Interviewer: The target is mitochondrial glutathione S-transferase 3 from Wallemia: MNTTTALISLGLPQHYGWVGLAASSTFFLNVFQMLNVVKARKRANIQYPQLYADKAQIDANKDAYIFNCAQRAHMNTTESASYFLFTLLWSGLKYPQTAAALGFAWVIGRVFYTLGYSTGQPEKRSWGFLSSASFMSLGGLSAWSAIQIILEQN

The starting design is an 82-residue minibinder: SDDPDDEMNEAVGAFQVGFMHAMHAVIMKLLGGKGKEKVYKAFKAFFQAAQDDEHMGDQIAFDFDDDFWDKLEKKVMAVDYQ

Backbone model:
Amino acid sequence: MNTTTALISLGLPQHYGWVGLAASSTFFLNVFQMLNVVKARKRANIQYPQLYADKAQIDANKDAYIFNCAQRAHMNTTESASYFLFTLLWSGLKYPQTAAALGFAWVIGRVFYTLGYSTGQPEKRSWGFLSSASFMSLGGLSAWSAIQIILEQN
Amino acid sequence: SDDPDDEMNEAVGAFQVGFMHAMHAVIMKLLGGKGKEKVYKAFKAFFQAAQDDEHMGDQIAFDFDDDFWDKLEKKVMAVDYQ
């Protein structure tokens, strides 16, 4: 069976598979960020179950601060993931190609955001500027999509 | 500057100003082109508050420093919507 024909038969737009791929890539982003934290934890010699290094550990070892930066990058990505996934999947129903492009831009941007933050210089998270631009764009596109559907129904 | 990191930071900064200018412009068009200064002030206040928030601040990957706001304001004030 042709998978594209099956998706159209279910009422999903053409190219919605790309939206799904962008969404699925967040799992692998999470694995990347988890491994980045594990690496930073080992370097800093921070033991489980401690989630963040404390002030004494940071004062004694710069690697403990870098560990906190890596942890922060992972945790705040997880904090926003539900809003990203909703705005991506919703926008994709009406604008599948644009939503998918923005979705991939967000994931790629979050990789660079994580790498920049993990230098121990939080300002370098701006290496991931595409993640903020794409997230705001998806938020706007998601709301616009909903409004257009409402107007079409009335 | 000849430093490659400085050239990258300047390019990233220019993109951020351009993107936020475009966002403000879209909002202005949705509002019928009225209240440019009021809309800009609310826009700036919102993103400054978001940047200052303990939880949202490091979520944002844009650098909303004084240089950014100076450049954005110039672009916003140069556009005539009426």

Where do they meet?

Designer: On the target's helices. Binder V12, F15, F19, M23, F47 and F62 cover a hydrophobic strip formed by target F129, A133 and M136. Binder residues 57 to 61 make polar contacts with target R72, N76, R110, Y113, Y117, R125 and S132. All structures and outcomes here are computed predictions, plausible but untested.

Interviewer: Binder E7 has no steady contact, while F62 packs against target F129, S132, A133 and M136. Is the binder improved by E7K with F62L?

Designer: It appears so in the model, and this variant becomes the template, the best design so far. K7 makes no steady contact, and L62 only grazes F129. Binder D5 gains a salt bridge to target K124, N9 hydrogen-bonds to W127, and V12 moves from F129 to S126. D58 loses packing on R72, and I60 a backbone bond to R125. Helix 1 may be better seated, through either mutation.

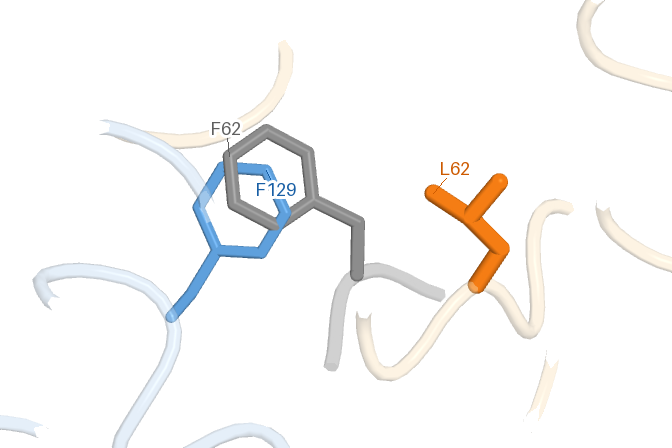
F62L near target F129, with the old binder overlaid on the new pose; old side chains are gray, new ones orange and target residues blue. Here and below, any dashes link polar atoms that lie close in one sampled model; some don't hold up in repeat predictions, and the text doesn't count them.

Interviewer: D5 sits against target K124 and W127, and loop residue A61 against R125 and S126. How do D5E and A61H affect affinity?

Designer: Predicted affinity falls sharply. Both positions keep their partners, but binder D63 loses its salt bridge to R125. Histidine may crowd the loop, though the contacts explain little of the drop.

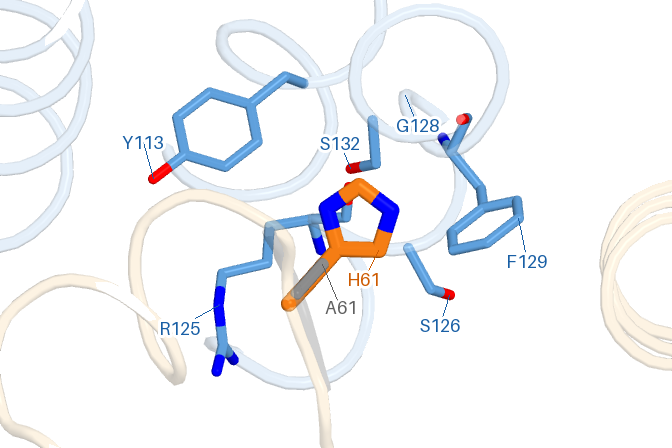
A61H beside target R125 and S126.

Interviewer: In helix 1, V12 touches target S126 and W127, and F15 touches F129, L130 and A133. Is V12Y with F15W tighter or looser?

Designer: Much looser, by prediction. Y12 hydrogen-bonds to the backbone of S126 and W127, but the pose shifts. W15 loses A133, D5 its salt bridge, and binder M8 and N9 their hold on W127. The larger side chains probably displace the helix.

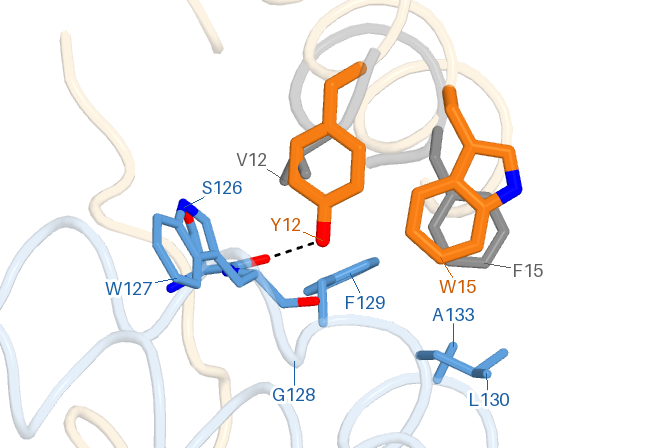
V12Y and F15W near target S126, W127, F129 and L130.

Interviewer: In helix 3, D58 forms salt bridges with target R72 and R125 and bonds to Y113 and Y117. Q59 contacts N76, S80 and R110. Do D58E and Q59G help?

Designer: Apparently not; predicted binding is far worse, with no reliable pose. Glutamate keeps the charge but may overreach, while glycine removes a hydrogen-bonding side chain and can destabilize a helix.

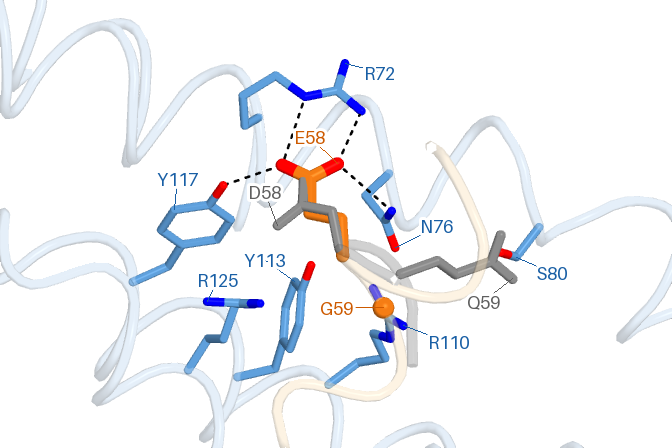
D58E and Q59G among target R72, N76, S80, R110 and R125.

Interviewer: F19 rests on target F129, A133 and M136, and L30 brushes W144. Evaluate F19R with L30F.

Designer: Expected affinity drops steeply, and the model cannot place the binder confidently. A charge on that hydrophobic strip is probably costly, though L30F may contribute.

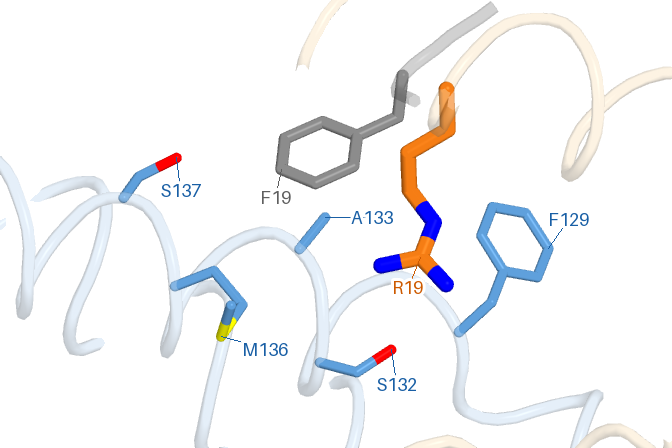
F19R near target F129, A133 and M136.

Interviewer: Take F19 again, with L62, which grazes target F129. Is F19A with L62P tighter or looser?

Designer: Far looser in the prediction, with no dependable pose. Alanine would leave the ring's space empty, and proline could distort the loop.

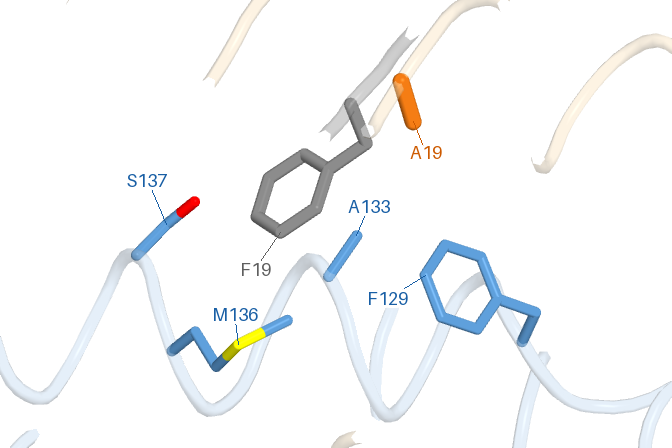
F19A near target F129, A133 and M136.

Interviewer: M23 packs against target M136, and D63 pairs with R125. Is M23L with D63T an improvement?

Designer: It seems not; modelled binding worsens greatly and the placement is uncertain. Threonine cannot form the salt bridge, and branched leucine may fit less readily than flexible methionine.

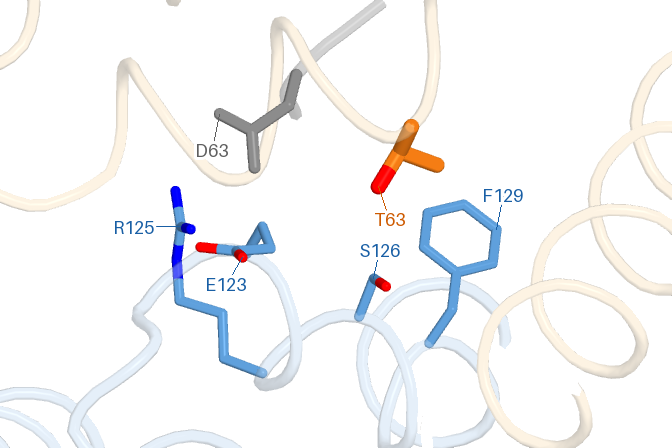
D63T near target R125, with the variant overlaid on the template's pose.

Interviewer: F19 lies on the hydrophobic strip, and A61 against target R125 and S126. What do F19L and A61V do to affinity?

Designer: They lower it heavily in the prediction, leaving no trustworthy pose. Hydrophobicity alone may not replace the ring at 19, or valine may crowd the loop.

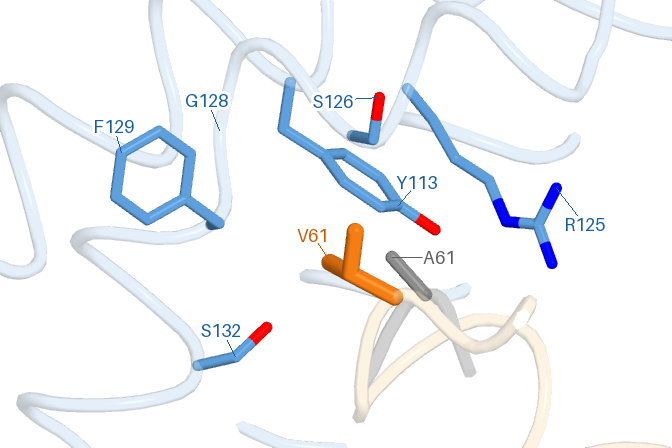
A61V beside target R125 and S126.

Interviewer: Q16 leans on target F129, and H55 skims N76 and E79. Tighter or looser with Q16N and H55D?

Designer: Much looser, the model suggests. The binder docks differently, with N16 on target F32 and D55 contacting T119, Q121 and K124. The new salt bridge to K124 belongs to another arrangement, so it does not add to the original interface.

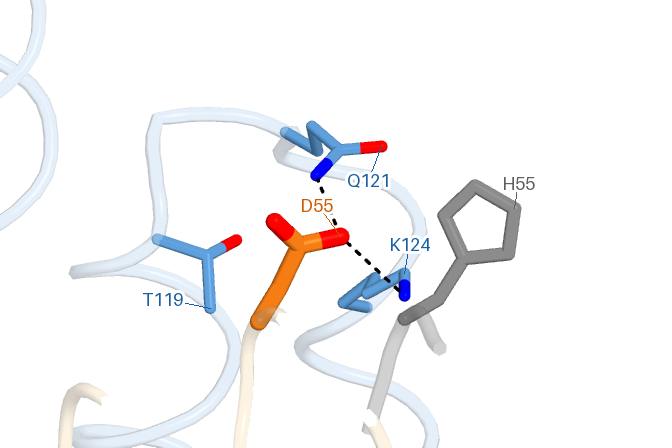
H55D near target T119, Q121 and K124, with the old binder overlaid on the new pose.

Interviewer: L30 brushes target W144, and D58 bridges R72 and R125. Does L30M with D58M improve the binder?

Designer: Apparently not; predicted binding worsens. M30 has no steady partner. M58 packs on R72 and makes a backbone bond to N76, but both salt bridges go. Binder Q59 loses N76 and S80, while A61 trades R125 for Y113. Packing probably cannot replace the charge.

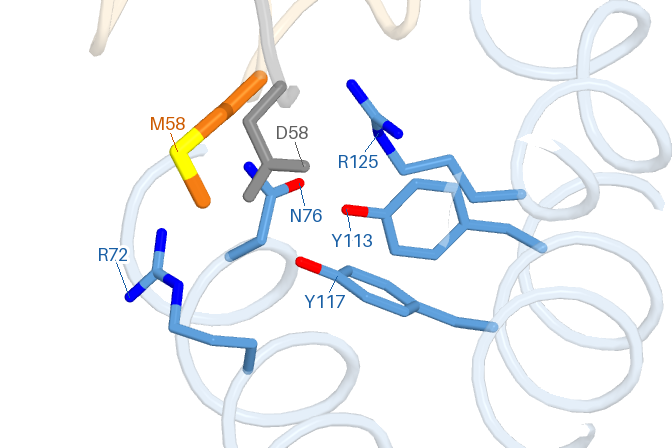
D58M among target R72, N76, Y117 and R125.

Interviewer: F15 covers target F129, L130 and A133, while Q59 reaches N76, S80 and R110. Evaluate F15Y with Q59H.

Designer: Computed affinity decreases greatly, and no convincing pose emerges. Tyrosine could bury a hydroxyl against nonpolar residues, and histidine may miss glutamine's hydrogen-bond geometry.

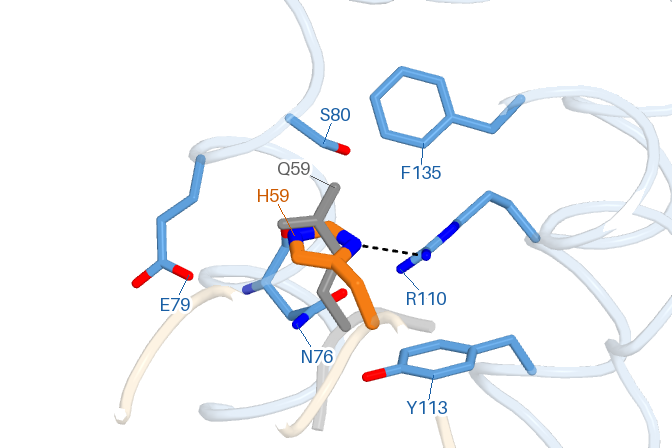
Q59H near target N76, S80 and R110.

Interviewer: N9 hydrogen-bonds to target W127, and A61 touches R125 and S126. Is N9S with A61L tighter or looser?

Designer: Looser, as modelled. Neither new residue holds a steady contact. Binder I60 gains M136, but D58 loses Y113 and Y117. Serine may be too short, and leucine may push the loop away.

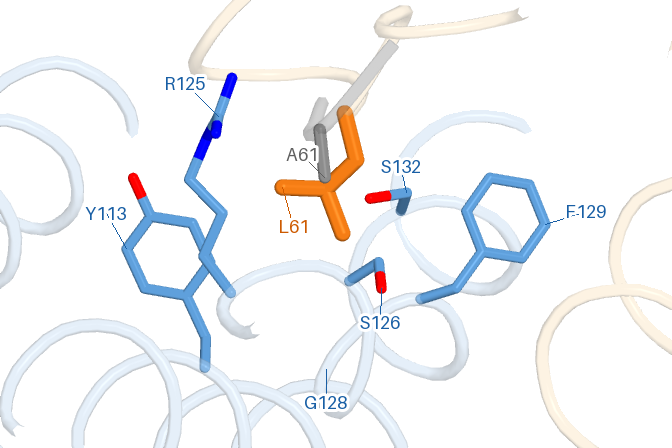
A61L near target Y113, R125 and S126.

Interviewer: G18 in helix 1 has no steady contact, and I60 in helix 3 makes a backbone bond to target S132. Do G18D and I60L improve things?

Designer: It appears so; predicted binding improves, and this becomes the template. L60 keeps the bond and adds packing on S132, perhaps because leucine branches farther from the backbone. D18 has no steady partner, but replacing glycine might stabilize the helix. Their contributions cannot be separated.

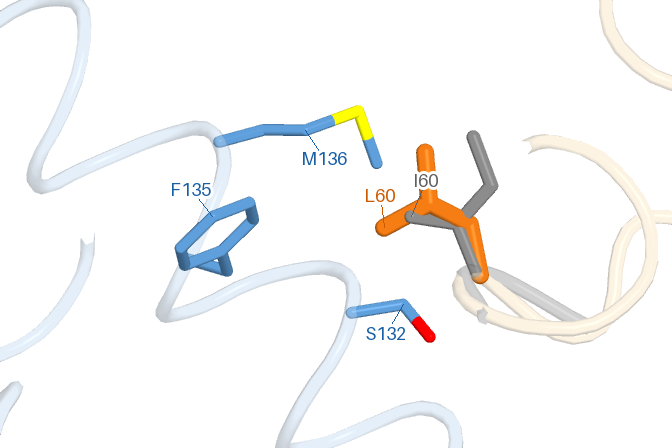
I60L near target S132, F135 and M136.

Interviewer: L60 now nestles against target S132, and L30 still brushes W144. How do L30F and L60E affect affinity?

Designer: It is predicted to fall sharply, without a credible pose. Glutamate near target F135 and M136 may be unfavorable. However, L30F also accompanied the drop with F19R, so it could be responsible.

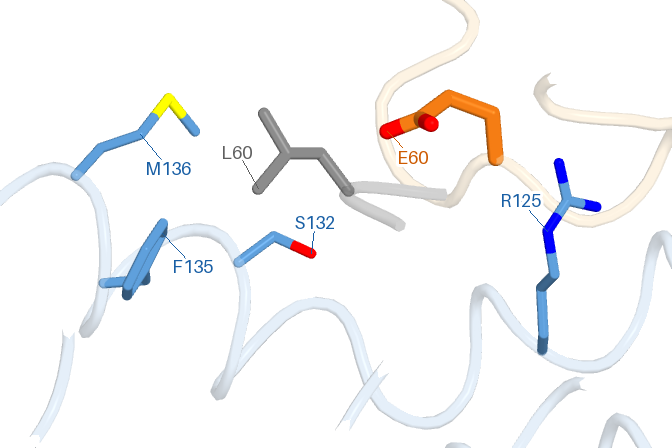
L60E near target S132, F135 and M136, with the variant overlaid on the template's pose.

Interviewer: D58 bridges target R72 and R125 and bonds to N76, Y113 and Y117, while L60 holds S132. Is D58F with L60T tighter or looser?

Designer: Far looser, by prediction. F58 merely grazes F135, and T60 hydrogen-bonds to R110. Binder M20 and L62 gain packing on F129, but G57 loses its bond to R125, and Q59 its bonds to S80 and R110. The polar network probably unravels without aspartate's charge and fit.

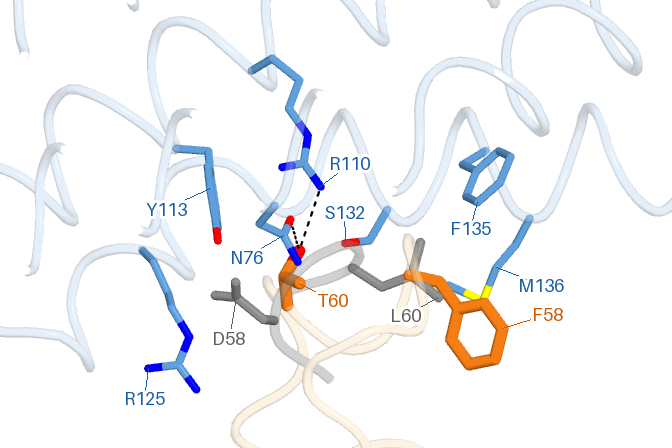
D58F and L60T near target R110, R125 and F135, with the old binder overlaid on the new pose.

Interviewer: F47 in helix 2 packs on target M136, and loop residue F64 on F129. Is F47L with F64I an improvement?

Designer: It appears not; modelled binding is much worse. Neither smaller side chain keeps a steady contact, suggesting the rings supply needed reach. Binder M8 picks up F112, and M20 and L62 pick up F129, but D58 loses its backbone bond to R125, L60 its packing on S132, and A61 its packing on S126.

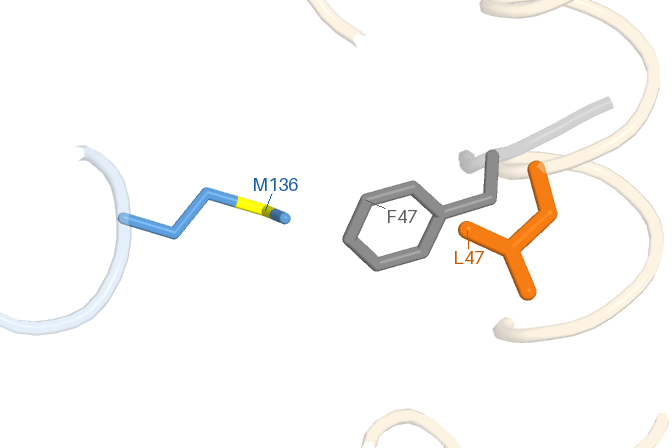
F47L near target M136.

Interviewer: Q16 rests on target F129, and H55 skims E79. Evaluate Q16L with H55Q.

Designer: Expected affinity decreases greatly, and the pose is unresolved. Those modest contacts don't explain so large a loss.

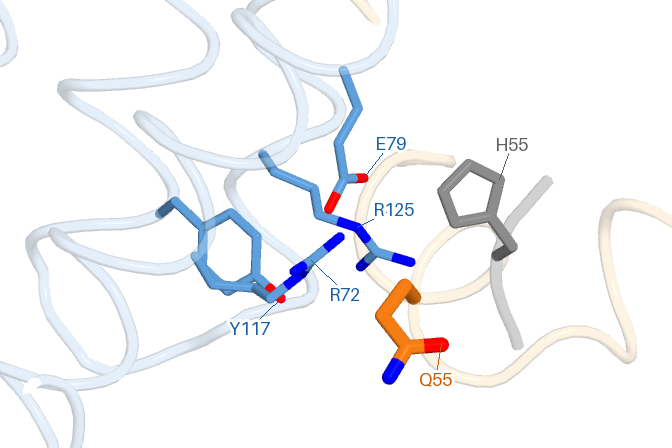
H55Q near target R72 and E79, with the variant overlaid on the template's pose.

Interviewer: With Q16 on target F129 and A61 on R125 and S126, is Q16M with A61G tighter or looser?

Designer: Much looser in the model. M16 keeps F129, but G61 only skims Y113, R125, S126 and S132. Binder G57 loses its bond to R125, and F64 leaves F129. Glycine may make the loop too flexible.

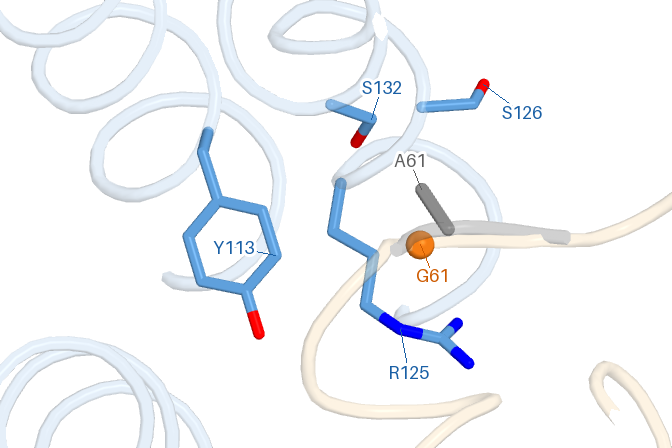
A61G near target Y113, R125, S126 and S132.

Interviewer: Which design comes out best?

Designer: The template carrying E7K, G18D, I60L and F62L, predicted to bind far better than the start, with a confidently modelled interface: SDDPDDKMNEAVGAFQVDFMHAMHAVIMKLLGGKGKEKVYKAFKAFFQAAQDDEHMGDQLALDFDDDFWDKLEKKVMAVDYQ

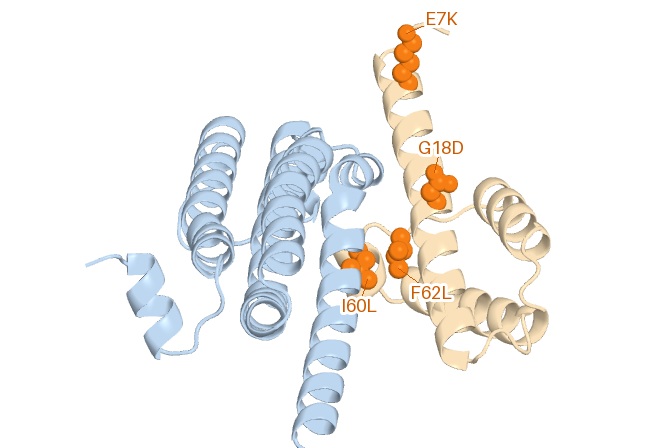
The final complex, with the target pale blue, the binder pale orange and side chains that differ from the start as orange spheres.

Interviewer: What does this target want from a binder?

Designer: The predictions favor hydrophobic cover for target F129, L130, A133 and M136, supplied by phenylalanines at binder 15, 19, 47 and 64 and methionine at 23. They favor aspartates at binder 5, 58 and 63, facing target K124, R72 and R125, and glutamine at 59 to bond with N76 and S80.

Close fit seems to matter too: binder V12 against S126, Q16 against F129, L60 against S132, and A61, where neither larger residues nor glycine appear in an improved variant. Leucine suffices at 62.

The predictions discourage charges on the hydrophobic strip, extra bulk at 12 and 15, smaller side chains at 19, 47 and 64, and replacing D58. Because every variant carries two mutations, each single-position preference remains an inference.